User: The target is Holliday junction resolvase.

Target sequence: MMKYSKRKGYLAERKVRMILNKHGWTTVRSGGSLGSADLVCLWRGRCILIQVKSTSKSALYTSRIPKEIQGFPLYVVVDFGYGNIRVFKPGEKATESGGVPLSKFLKTFKTAVNSA

Starting minibinder: DDDDDDLDKDLKELEKLVNEDGVNSSIMKYLLKAAKNGDVTPGEGAPSSKKSFLKVLKNFIKRILKRRKKAKKKKKQ

Backbone model:
């Protein structure tokens, strides 16, 4: 019988992947091989790493999570439930109303690409 | 037939590229392994074939190498 916390984390990761794929990001599960990263995400020559968390609490601390791995940025994506999935930088306090909704983050990423 | 040969050529080229000094990282090697095993979930509108993903990965690695060479050149100047 699968542990409740492990199943909840798996479901949250699956939701996050589905949203990323819908926004054109190709995703690869790390399976624990890449440290703190759960997902490697590729879009139009860009690579970002994502750690997925889920919680029933209104807040999480992210201070022990590295800002990057091997030169690729790492973001913390938290599933607070009820469709509330938000993106935080490592070191931010993750709250239900903080950060950026995942879909908006992905749209904003397209406009930020102009700076290279 | 010819598609299989092209795939093998792309895989060999990628293996060489991931072992370049500027790309020698566990992330890039892991991505190549995932591509070989079919463990890649394509984004909507992205090419879904293994061959197409290997080309995307190749271009991505080449871009990383170009950026790192450019960064080294700035420090040298």
């Amino acid at each position: 019988m699968m542990k409740y916390s492990k199943r909840k984390g798996y479901l949250a990761e699956r939701k996050v992947r589905m949203i990323l794929n819908k926004h054109g990001w190709t995703t690869v599960r790390s399976g624990g091989s890449l440290g703190s990263a759960d997902l490697v995400c590729l879009w139009r020559g860009r690579c970002i790493l994502i750690q997925v968390k889920s919680t029933s609490k209104s807040a999480l601390y992210t201070s022990r999570i590295p800002k990057e791995i091997q030169g690729f940025p790492l973001y913390v994506v938290v599933d607070f439930g009820y469709g509330n999935i938000r993106v935080f930088k490592p070191g931010e306090k993750a709250t239900e109303s903080g950060g950026v909704p995942l879909s908006k983050f992905l749209k904003t990423f397209k406009t930020a690409v102009n700076s290279a | 037939d010819d598609d299989d040969d092209d795939l093998d050529k792309d895989l060999k080229e990628l293996e060489k590229l991931v072992n370049e000094d500027g790309v020698n990282s566990s992330i890039m090697k892991y991505l190549l392994k995932a591509a070989k095993n079919g463990d890649v979930t394509p984004g909507e509108g992205a090419p879904s074939s293994k061959k197409s993903f290997l080309k995307v990965l190749k271009n991505f690695i080449k871009r990383i190498l170009k950026r790192r060479k450019k960064a080294k050149k700035k420090k040298k100047q």

Reply: Every structure and effect described here comes from computational prediction rather than measurement.

User: The binder's Asn59, in helix 3, has no lasting target contact. Is N59E predicted to improve binding, or is it a liability?

Reply: Neither; it's predicted to be neutral, so the starting design remains the reference. Glu59 reaches the target's Arg44, a plausible partner for an acid, while contacts elsewhere are both gained and lost.

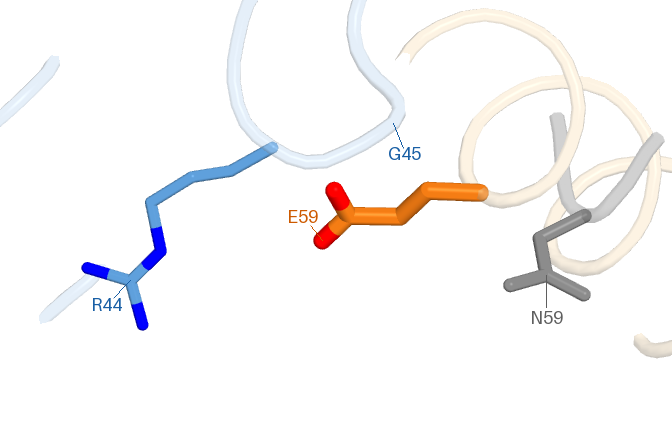
N59E near the target's Arg44 and Gly45, with the old side chain gray, the new one orange and target residues blue. The close-ups each come from a single predicted structure, whose polar contacts are dashed; the text goes by what most predictions agree on, which may be fewer bonds.

User: The binder's Phe60 rests against the target's Leu42, Gly45, Cys47 and Phe72. Where does F60Y stand in predicted binding?

Reply: Level with the reference. Tyr60 hydrogen-bonds to the target backbone at Arg46 and Cys47 but leaves Phe72. The polar gain may just offset the lost aromatic packing.

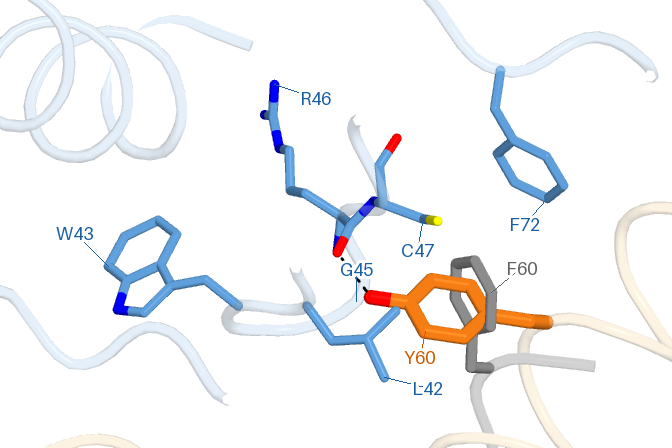
F60Y with the target's Leu42, Gly45, Arg46, Cys47 and Phe72.

User: The binder's Ile64, in helix 3, only grazes the target's Phe72. Could I64M give a tighter hold?

Reply: No, the predicted hold stays similar. Met64 settles against Phe72, but extra hydrophobic contact here seems to count for little.

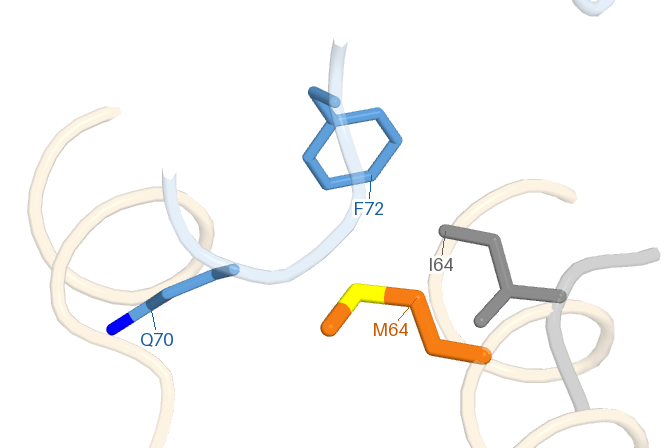
I64M beside the target's Gln70 and Phe72.

User: The binder's Ser25, in a loop leading into helix 2, brushes the target's Gln70. Identify the impact of S25Q.

Reply: Predicted binding strength decreases. The variant has no reliable pose, so I can only infer that a longer side chain fits poorly here.

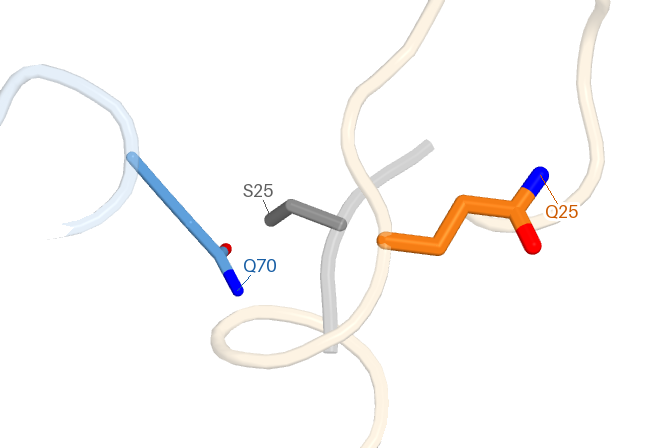
S25Q near the target's Gln70.

User: Suppose I64A were introduced, trimming the binder side chain that grazes the target's Phe72. What would happen to binding?

Reply: The prediction is little change at all. Ala64 has no persistent target contact, suggesting that the isoleucine contributes little.

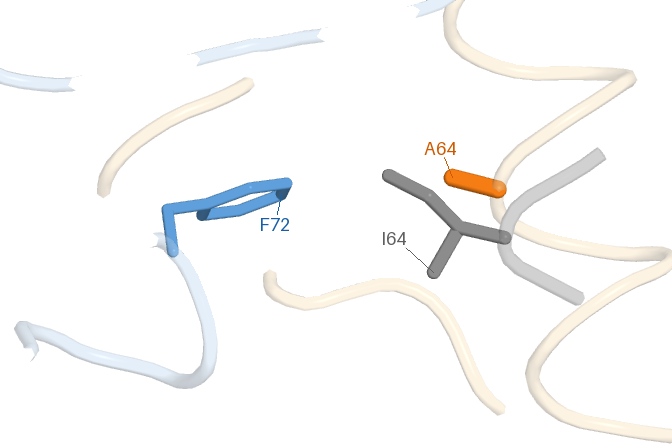
I64A beside the target's Phe72.

User: The binder's Ser25 and Arg63 lightly touch the target, at Gln70 and at Arg44 and Gly45 respectively. Its Thr41, in a strand, hydrogen-bonds to the target's Arg17 and Asn21 and pairs backbones with Thr27. Evaluate S25E+T41V+R63P: better binder, worse, or equivalent?

Reply: A worse binder in the prediction, with no trustworthy pose. Valine lacks threonine's hydroxyl, proline can disrupt helix 3, and glutamate lengthens position 25. Any of these could be responsible.

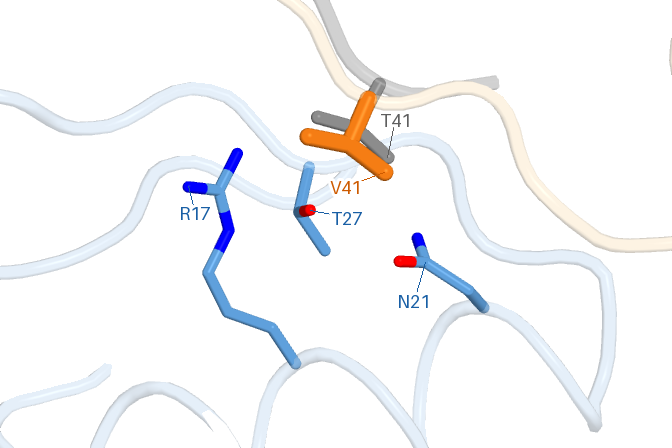
T41V with the target's Arg17, Asn21 and Thr27.

User: The binder's Ile27, in helix 2, nestles among the target's Leu34, Ile69, Gln70 and Phe72, its backbone hydrogen-bonding to Gln70. Does I27F help binding, or is it a liability?

Reply: It's a predicted liability. No dependable pose emerges, but a rigid aromatic ring may be too bulky for this largely hydrophobic pocket.

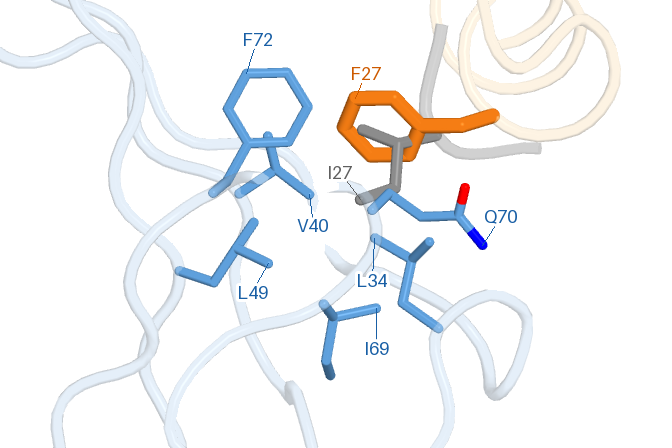
I27F among the target's Leu34, Val40, Leu49, Ile69, Gln70 and Phe72.

User: Back at the binder's Ile64, with its slight touch on the target's Phe72, where does I64Q stand?

Reply: Ahead of the reference in predicted binding, so it becomes the new reference. Gln64 lies against Phe72, and the binder's Ala34 picks up the target's Val28. Methionine also reaches Phe72, without benefit, so the polar amide may matter, though these contacts don't show how.

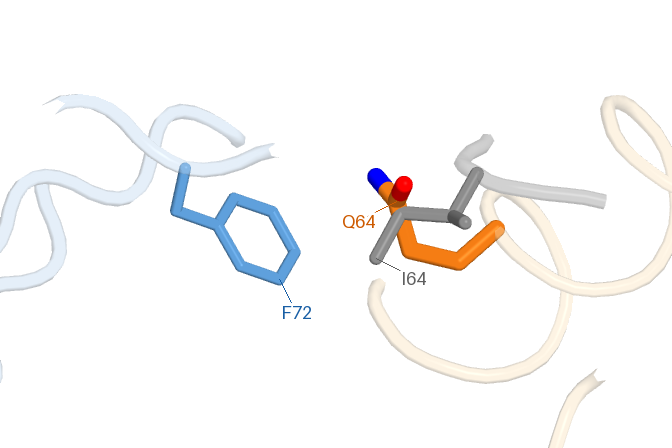
I64Q beside the target's Phe72.

User: Could F60N, replacing the binder ring that contacts the target's Leu42, Gly45, Cys47 and Phe72, tighten the hold?

Reply: No, the predicted hold is far looser, and the pose is uncertain. Since tyrosine is tolerated, this patch probably needs a large ring that small, polar asparagine cannot replace.

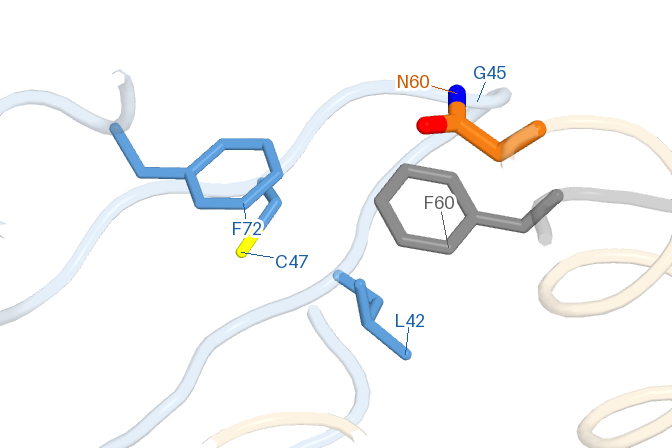
F60N, laid onto the earlier design's pose, with the target's Leu42, Gly45, Cys47 and Phe72.

User: The binder's Ile27 now touches the target's Leu34, Leu49, Ile69, Gln70 and Phe72. Its loop residue Gly43 hydrogen-bonds through the backbone to the target's Thr26, and its Asn59 has no regular partner. Identify the impact of I27L+G43P+N59E.

Reply: Predicted binding strength increases, and this candidate becomes the reference, with Gln64 retained. Leu27 contacts the target's Leu34, Val40 and Phe72, with a backbone hydrogen bond to Gln70. Pro43 covers the target's Gly24, Trp25 and Thr26, while Glu59 meets its Arg44 and Gly45. The binder's Pro42 also gains a backbone hydrogen bond to the target's Asn21.

Proline may stiffen the loop, and leucine may suit the pocket. N59E alone is neutral in the starting design, but the credit here can't be divided.

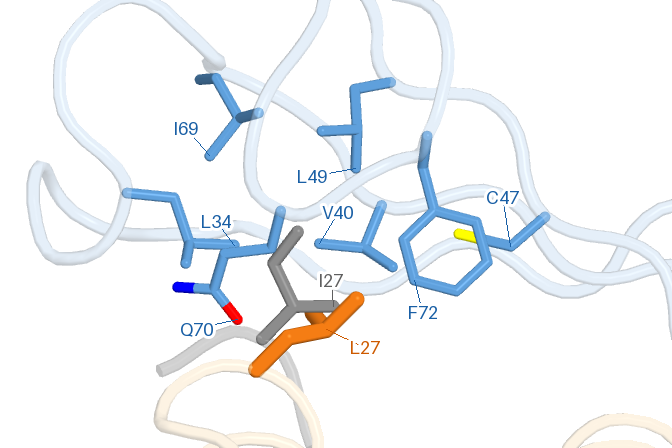
I27L among the target's Leu34, Val40, Leu49, Ile69, Gln70 and Phe72.

User: The binder's Leu27 and Pro43 sit as just described, and its Leu31 touches the target's Val28 and Val40. Suppose L27N+L31V+P43V were introduced. What would happen to binding?

Reply: It's predicted to weaken, and the binder docks differently. Asn27 moves to the target's Thr26 and Thr27, and Val31 keeps only Val28. Val43 lands on the target's Arg46, Ile48 and Phe109, pairing backbones with Cys47. Reduced hydrophobic packing from helix 2 could explain the move, as could a looser loop.

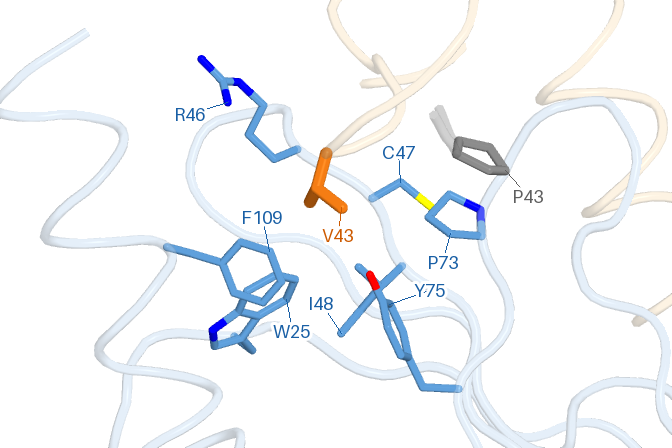
P43V, with the old binder laid onto the new pose, near the target's Arg46, Cys47, Ile48 and Phe109.

User: In the reference, the binder's Ser25 hydrogen-bonds to the target's Gln70. Its Glu44 pairs backbones with the target's Asn21 and touches Lys22. Its Gln64 touches the target's Phe72 and now hydrogen-bonds to the Gly45 backbone. Evaluate S25L+E44N+Q64S.

Reply: A much worse binder, as modelled. Leu25 and Ser64 lose those hydrogen bonds and only skim the target's Gln70 and Phe72, respectively. Asn44 keeps the old contacts but drops the negative charge beside the target's Lys22. These losses may add up, though none is isolated.

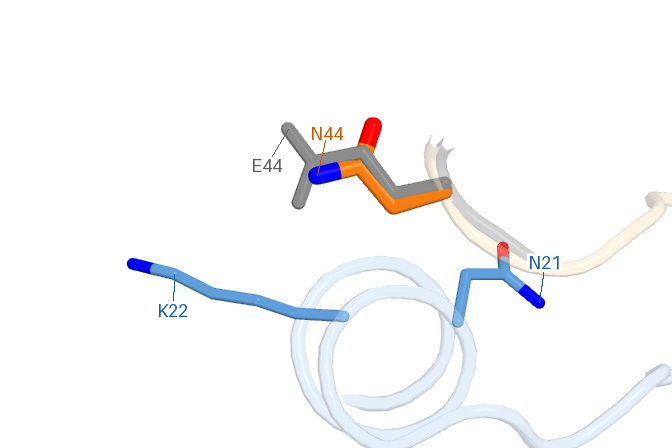
E44N beside the target's Asn21 and Lys22.

User: Does E44I alone, at that binder loop position against the target's Asn21 and Lys22, improve binding or hinder it?

Reply: It's predicted to hinder binding. Ile44 keeps the backbone pairing and touches both target residues, so lost contacts don't explain it. Possibly an acid suits the neighboring lysine better than an uncharged side chain does.

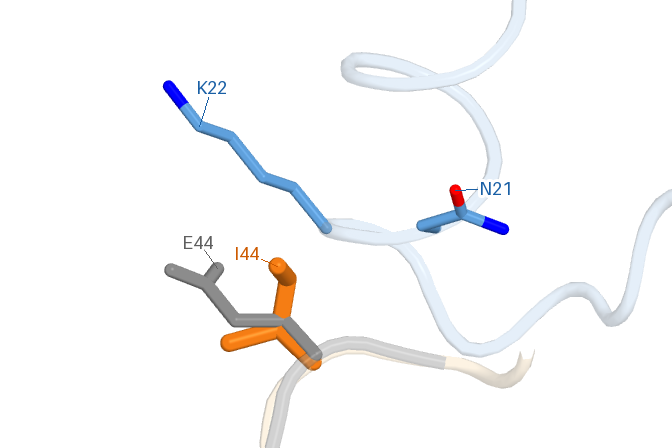
E44I beside the target's Asn21 and Lys22.

User: The binder's Pro43 lies over the target's Gly24, Trp25 and Thr26. Where does P43H stand?

Reply: Behind the reference in predicted binding. His43 turns to the target's Arg17, and the binder's Thr41 loses its hydrogen bonds to Arg17 and Asn21. Proline may therefore help position the adjoining strand.

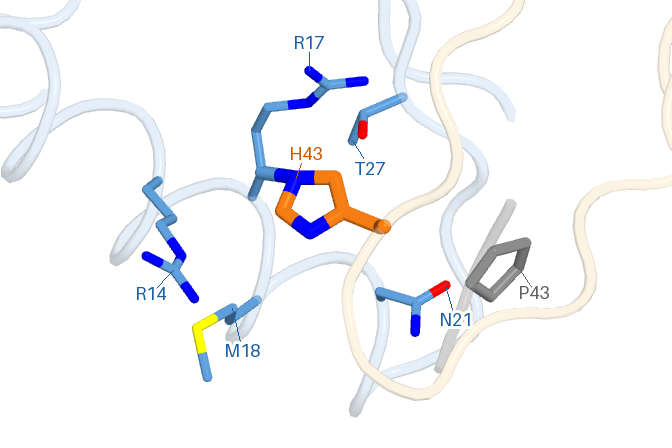
P43H, with the old binder laid onto the new pose, near the target's Arg17, Asn21 and Thr27.

User: The binder's Leu27 sits against the target's Leu34, Val40 and Phe72, its Glu59 against Arg44 and Gly45, and its Arg67 just reaches Phe72. Could L27G+E59L+R67A give a tighter hold?

Reply: No, a looser hold is predicted, in a different pose. Gly27 only grazes the target's Val28, Leu59 drifts to the area around its Leu34 and Gln70, and Ala67 has no stable contact. Emptying the hydrophobic pocket is a plausible cause, but the other mutations may contribute.

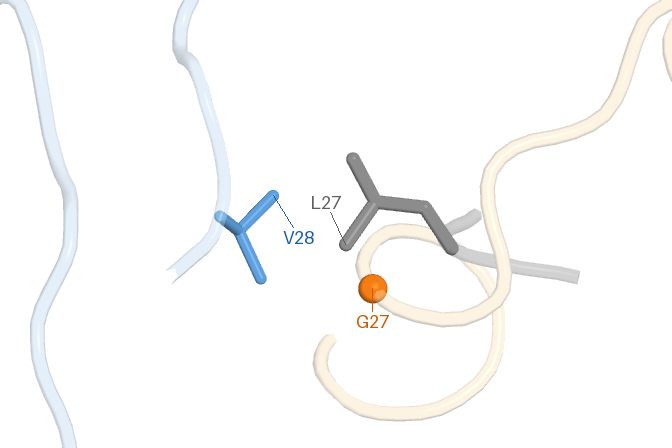
L27G, with the old binder laid onto the new pose, near the target's Val28.

User: The binder's Ser25 hydrogen-bonds to the target's Gln70. Identify the impact of S25T.

Reply: Predicted binding strength increases, and the mutation is kept. Thr25 preserves the hydrogen bond. That fits a preference for a short side chain with a hydroxyl, which glutamine, glutamate and leucine all lack, although the contacts don't explain threonine's advantage over serine.

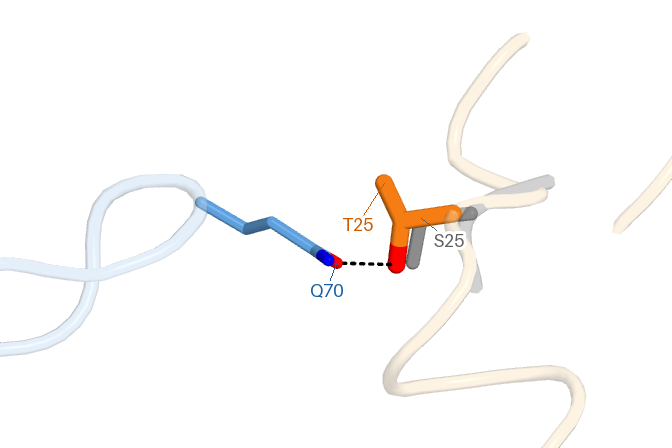
S25T beside the target's Gln70.

User: Which design is best overall, and what does this target want from a binder?

Reply: The best carries S25T+I27L+G43P+N59E+I64Q. It is predicted to bind far better than the starting design, with a confidently modelled interface.

Final sequence: DDDDDDLDKDLKELEKLVNEDGVNTSLMKYLLKAAKNGDVTPPEGAPSSKKSFLKVLKEFIKRQLKRRKKAKKKKKQ

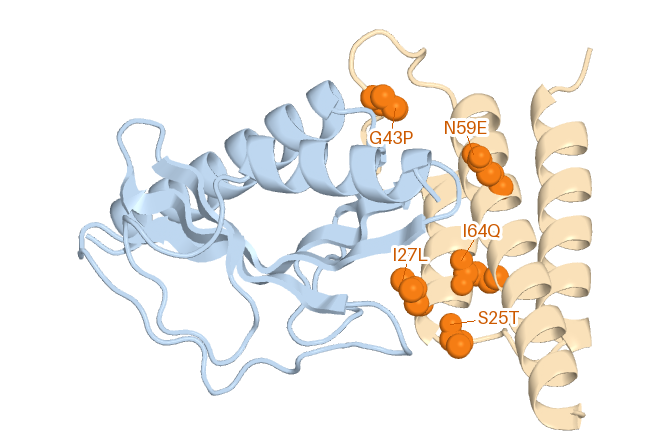
The final complex, with the target pale blue, the binder pale orange and side chains that differ from the start as orange spheres.

Around helix 2, the predictions favor threonine at binder position 25, joining Ser26 in hydrogen bonding to the target's Gln70. They favor a medium aliphatic side chain at 27, against the target's Leu34, Val40 and Phe72, with the binder's Leu31 and Tyr30 packing nearby.

Along the strand and loop, they favor keeping the binder's Asp39 and Thr41 engaged with the target's Arg17, proline at 43 over the target's Gly24 to Thr26, and glutamate at 44 beside its Lys22. In helix 3, they favor an aromatic ring at 60 against the target's Leu42 and Cys47, and glutamine at 64 between its Gly45 and Phe72. The binder's Glu59 shows no benefit on its own.

The predictions disfavor longer side chains at binder position 25, phenylalanine at 27, histidine at 43, isoleucine at 44 and especially asparagine at 60. Small or polar residues at 27 also look risky, though that evidence comes only from combined mutations.